Q: The target is a DUF600 family protein: MQKQFEILNDICKIFYENLFKFDKIIYVYKFNPEEDWVGTRMTIFLNEEKIASNFSSEIKDRISNLSQKLHDEMQSHTGGDWRKFTLTINEERKAKTEFIYEIQSCMDEFKN

The starting minibinder is: NNISLDVHVKESKFDALMRKAEAFQPEYDERTGRDLLLAPKPLPGGIVRILISNDPEPIAAAQ

Co-folded model of the target and the binder:
């Protein structure tokens, strides 16, 4: 079993354990190690409306730490160095991932 | 259209990131025909929340 899939499952489980019902979850993790920042966004839909997660800082940190671990694991196995990761989970708990390798800016979310 | 991003930085870089975000020059967005606006909001724990929008009223209301 590849470790990256275990890490992805662990991220998804945090969402499942802390959200009783949702239509869609969109989580974004991006970073720039040269400029030493990490950027995150979490959007949760329920009944076609965006809702607040009410996640504690501890839970948010667990998700972001696992996202970095996912990057480090994928880089060690593939040599790839993605800079942005998007996780989308639908109401059937089907997860989709997207990885973007371009160097990121924390101020250009519309420019991509 | 509004997008927010929570940016985690070390304490020593927090003020510099806030100043960089405050100095952001509006950029014309050909897709919508409006300028992109950026508004930083300081949060506890070394976080700068960056709002990016084509609409100045949602930025003011979202803070």
């Amino acid at each position: 079993m590849q470790k990256q899939f275990e890490i992805l499952n662990d991220i998804c489980k945090i969402f499942y354990e802390n959200l009783f019902k949702f239509d869609k979850i969109i989580y974004v993790y991006k970073f720039n190690p040269e400029e030493d920042w990490v950027g995150t966004r979490m959007t949760i839909f329920l009944n076609e409306e965006k809702i607040a997660s009410n996640f504690s800082s501890e839970i948010k940190d667990r998700i972001s730490n696992l996202s970095q671990k996912l990057h480090d694991e994928m880089q060690s196995h593939t040599g790839g160095d993605w800079r942005k990761f998007t996780l989308t989970i639908n109401e059937e708990r089907k997860a989709k991932t997207e990885f973007i390798y371009e160097i990121q800016s924390c101020m250009d979310e519309f420019k991509n | 259209n509004n997008i927010s991003l929570d940016v985690h930085v070390k304490e020593s870089k927090f003020d510099a990131l806030m100043r960089k975000a405050e100095a952001f020059q509006p950029e014309y967005d050909e897709r919508t025909g409006r300028d992109l606006l950026l508004a930083p909001k300081p949060l506890p724990g070394g976080i700068v929340r960056i709002l990016i929008s084509n609409d100045p009223e949602p930025i003011a209301a979202a803070q």

A: All structures and changes in binding here are computed predictions, not laboratory measurements.

Q: Do N1Q and I3T together help or hurt binding?

A: They are predicted to hurt. In the binder's opening loop, N1 grazes the target's F110, and I3 packs against its R41, E109 and F110. The variant has no reliable pose. Polar threonine may suit that patch poorly, but the mutations aren't separated.

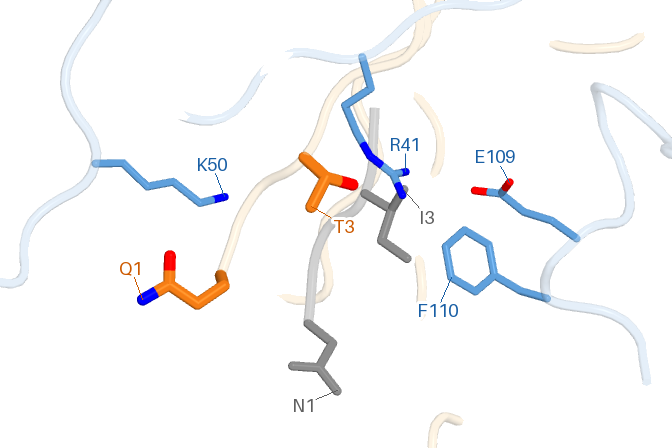
I3T and N1Q near target R41, K50, E109 and F110, with old side chains gray, new ones orange and target residues blue. In every panel, a dashed line is a polar contact in that particular model; the text counts only contacts that most of the models share.

Q: Is the V9I, P58K variant worth synthesizing for tighter binding?

A: Probably not; predicted binding is about the same. On the binder's first strand, isoleucine meets the target's W37 just as valine does. Position 58, in the second helix, makes no lasting contact either way.

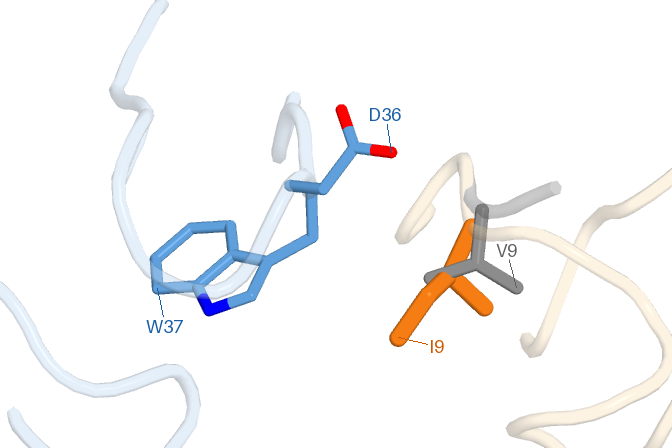
V9I beside target D36 and W37.

Q: Could K20E cost the binder some grip?

A: Yes, the modelled grip loosens. K20, in the first helix, rests against the target's M107, and glutamate leaves the pose uncertain.

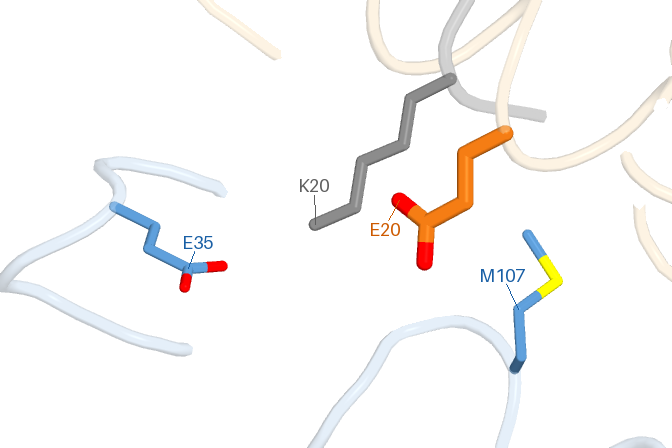
K20E with target E35 and M107.

Q: Are I3V and P58K worth pursuing together?

A: Yes, the variant is predicted to bind better and becomes the parent. The smaller V3 still touches the target's R41, E109 and F110, while K58 stays clear. These contacts don't explain the gain, and neither mutation can take sole credit.

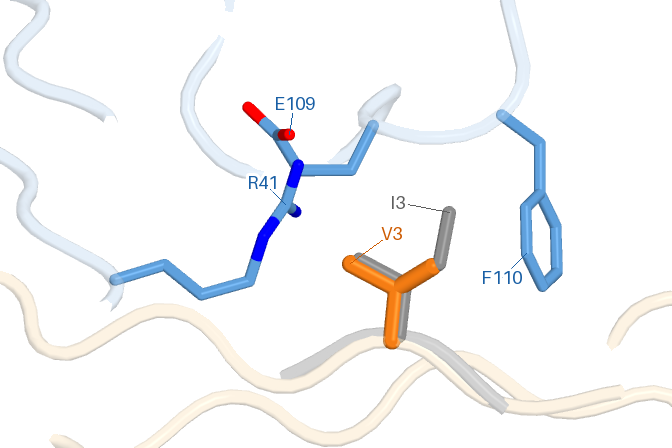
I3V against target R41, E109 and F110.

Q: Does V9I leave the target more firmly bound than this parent does?

A: No, far less firmly in the prediction. I9 still meets the target's W37, but contacts shift elsewhere: binder V3, K13 and K20 lose target E109, D36 and M107, respectively, while binder F24 and I50 gain target F110. Given the earlier neutral round, the extra methyl group's cost seems to depend on background.

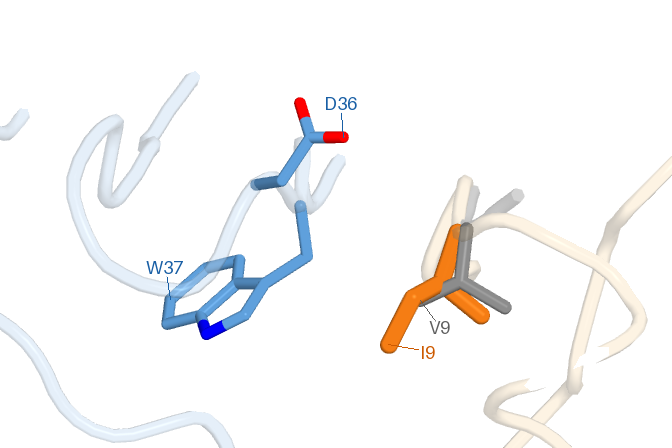
V9I near target D36 and W37.

Q: Does K20E help or hurt on this parent?

A: It hurts badly, by prediction. Replacing the lysine that lies against the target's M107 again leaves no dependable pose.

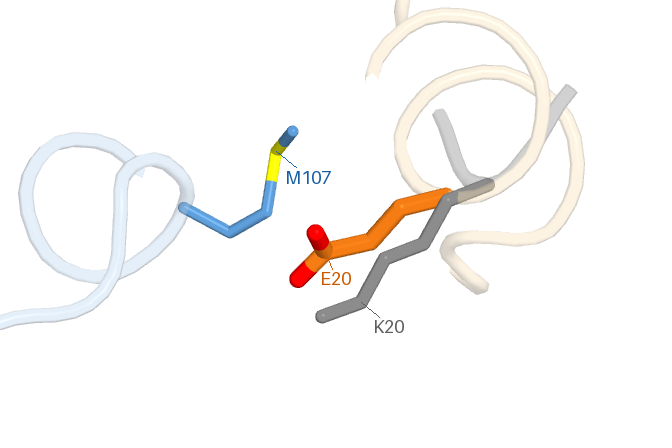
K20E beside target M107.

Q: Is A21L worth making?

A: No, it probably binds worse. Leucine turns this helix position's faint touch on the target's M107 into full packing, and binder K20 gains a salt bridge to target E35. However, binder V7 and K13 lose target C106 and D36, so the added bulk may displace the binder.

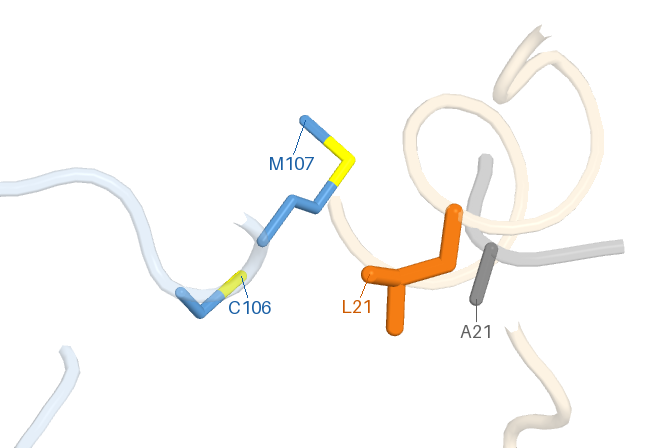
A21L with target C106 and M107.

Q: Could K20E with E22K weaken the grip?

A: Yes, the predicted grip loosens greatly. K20 contacts the target's M107, whereas nearby E22 has no steady partner. Swapping their charges preserves the helix's net charge but yields no trustworthy pose.

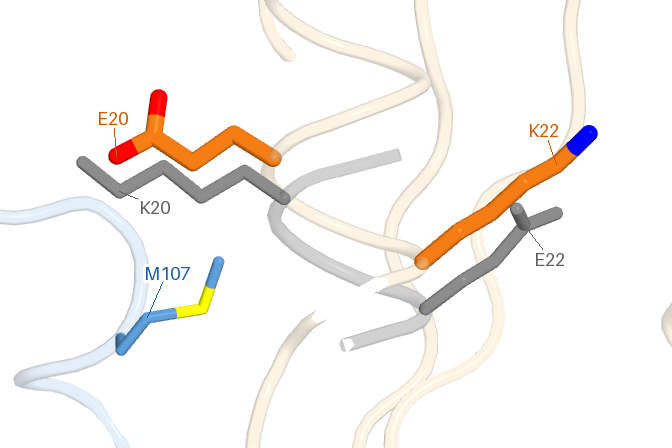
K20E and E22K with target M107.

Q: Is K13I worth pursuing?

A: Yes, it is expected to bind better, and it is carried forward. In the first helix, isoleucine keeps lysine's packing against the target's D36. Binder L5 and L17 gain target F110 and C106, and binder K20 trades target M107 for a salt bridge with E35. Although some other packing is lost, this resettling may explain the gain.

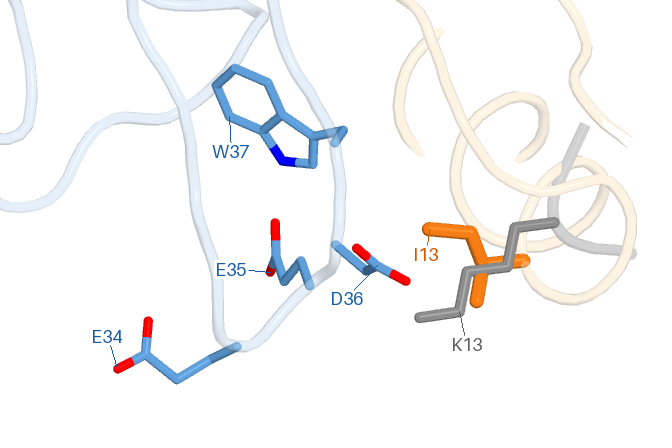
K13I near target E34, E35, D36 and W37.

Q: Do V9I and R31L hold the target more firmly?

A: No, less firmly, as modelled. I9 keeps the target's W37, but leucine cannot make the hydrogen bond from R31, in the first helix, to the backbone of target F110. Binder F24 also loses F110. Either mutation could be responsible.

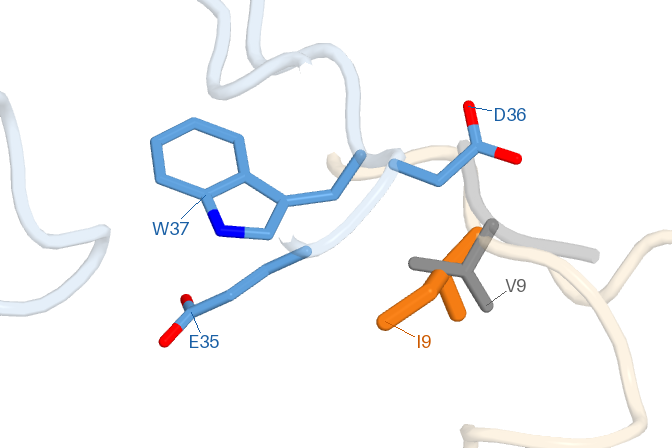
V9I with target E35, D36 and W37.

Q: Do V7N and R31Y help or hurt?

A: They are predicted to hurt greatly, leaving no convincing pose. Polar asparagine replaces a strand valine packed on the target's W37, and tyrosine replaces the arginine bonded to target F110's backbone. Both changes plausibly cost something.

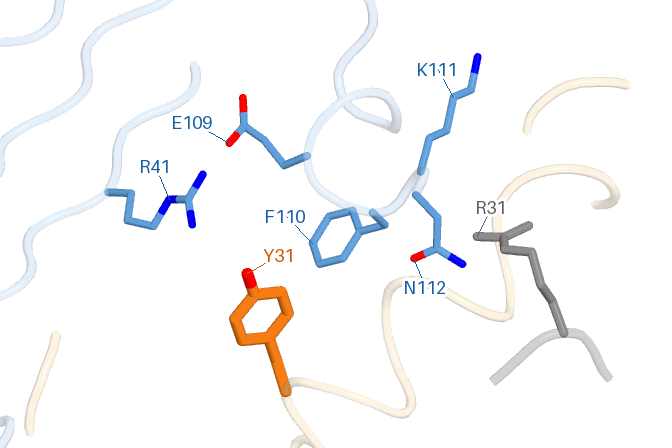
R31Y laid onto the parent's pose, near target R41, E109, F110, K111 and N112.

Q: Is the V3I, P40I variant worth synthesizing?

A: No, it probably binds far worse, and its pose is unresolved. V3 packs against the target's E109 and F110; P40, on the second strand, has no steady contact. The starting design accommodates I3, so losing proline may disturb the fold, though that isn't tested alone.

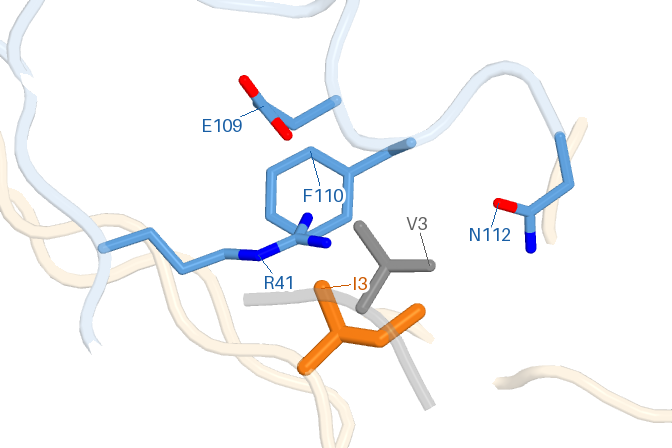
V3I beside target R41, E109, F110 and N112.

Q: Could V7H and K10H cost some grip?

A: Yes, a great deal, with no reliable pose predicted. These strand positions pack against the target's W37 and D36, respectively. Histidine rings may fit poorly there, and usually lack the positive charge that suits aspartate.

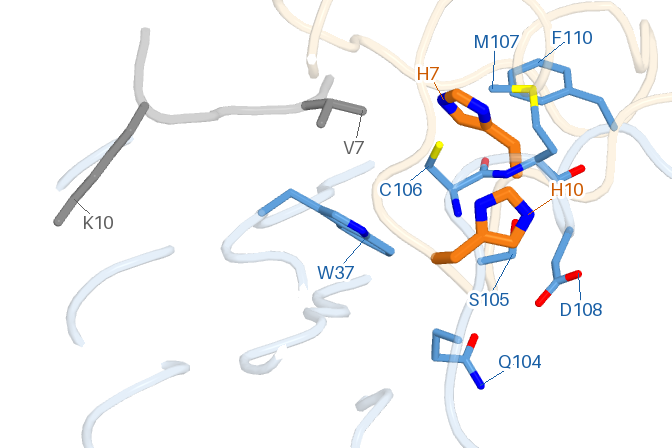
V7H and K10H laid onto the parent's pose, near target W37, C106, M107 and F110.

Q: Is K20E worth pursuing now that the parent carries I13?

A: Yes, it is predicted to bind better and becomes the parent. The salt bridge to the target's E35 gives way to like charges in close proximity, but E20 hydrogen-bonds to target S105 and packs on M107. Binder I13 also gains target E35. The new bond may outweigh the repulsion, although the earlier rounds show that the benefit depends on background.

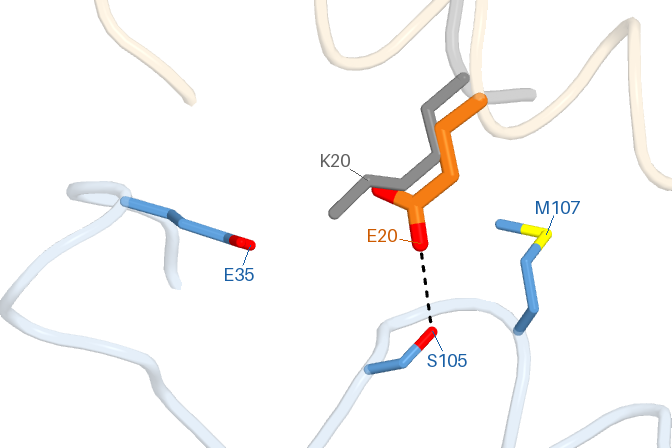
K20E among target E35, S105 and M107.

Q: Do I13K and D29E leave the target more firmly bound?

A: Yes, the prediction is firmer, and both are kept. The restored K13 retains packing on the target's E35 and D36, adding a salt bridge to E35 and a hydrogen bond to E34's backbone. Lysine suits that acidic loop, while helix position 29 has no steady contact before or after. Yet only D29E distinguishes this design from the sixth round's poorly scoring variant, a difference the contacts don't explain.

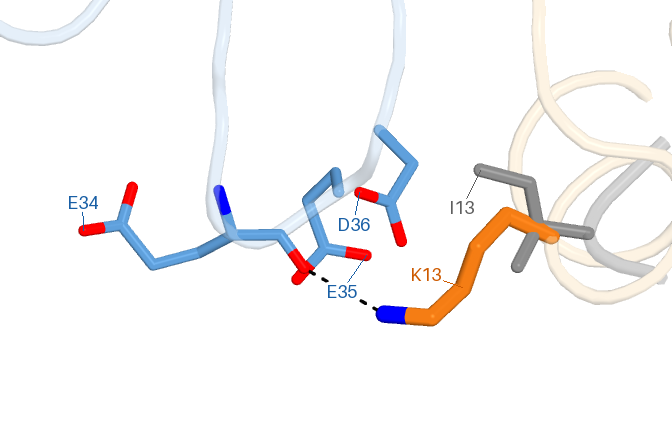
I13K against target E34, E35 and D36.

Q: Does F24Y help or hurt?

A: Neither; predicted binding is about the same, so the parent stays. Both rings pack from the first helix against the target's M107, F110 and K111. Tyrosine adds a hydrogen bond to F110's backbone, perhaps merely repaying the cost of taking its hydroxyl out of water.

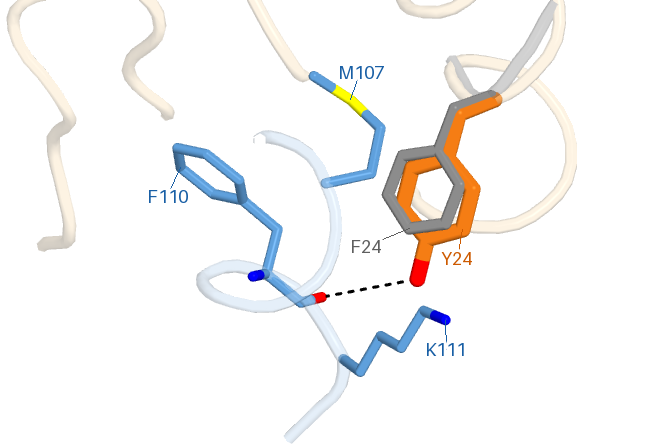
F24Y against target M107, F110 and K111.

Q: Which design is best overall?

A: The one carrying I3V, K20E, D29E and P58K, with a confidently modelled interface and far better predicted binding than the start: NNVSLDVHVKESKFDALMREAEAFQPEYEERTGRDLLLAPKPLPGGIVRILISNDPEKIAAAQ

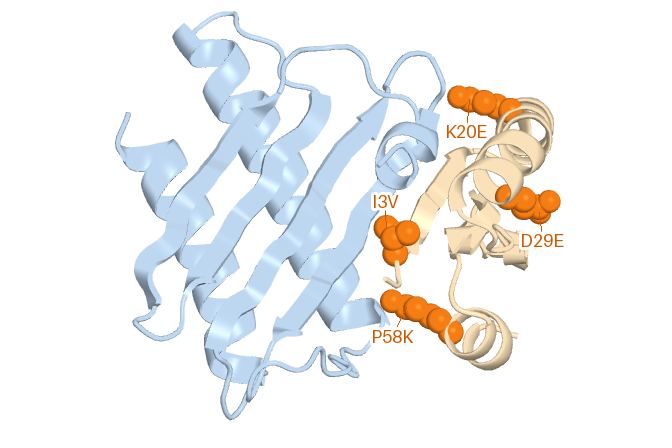
The final complex, with the target pale blue, the binder pale orange and side chains that differ from the start as orange spheres.

Q: What does this target want from a binder?

A: The predictions favor a strand paired with the target's own, with binder D6, H8 and K10 making backbone hydrogen bonds to target T40, V38 and D36. They favor nonpolar cover for the target's W37, C106, M107 and F110, supplied by binder V3, L5, V7, V9, L17, A21, L36 and I52, along with aromatic rings at 24 and 28.

Around that core, the best model has binder K13 at the target's acidic E34–D36 stretch, binder R31 bonding to target F110's backbone, and binder E20 bonding to target S105. That glutamate is favored only alongside I13 or E29 in these rounds.

The predictions argue against extra bulk at binder positions 9 and 21. Less certainly, because the mutations come in pairs, they discourage polar residues at 3 and 7 and replacing K10, R31 or P40. An added contact is not enough by itself, so each mutation needs judging in the design that will carry it.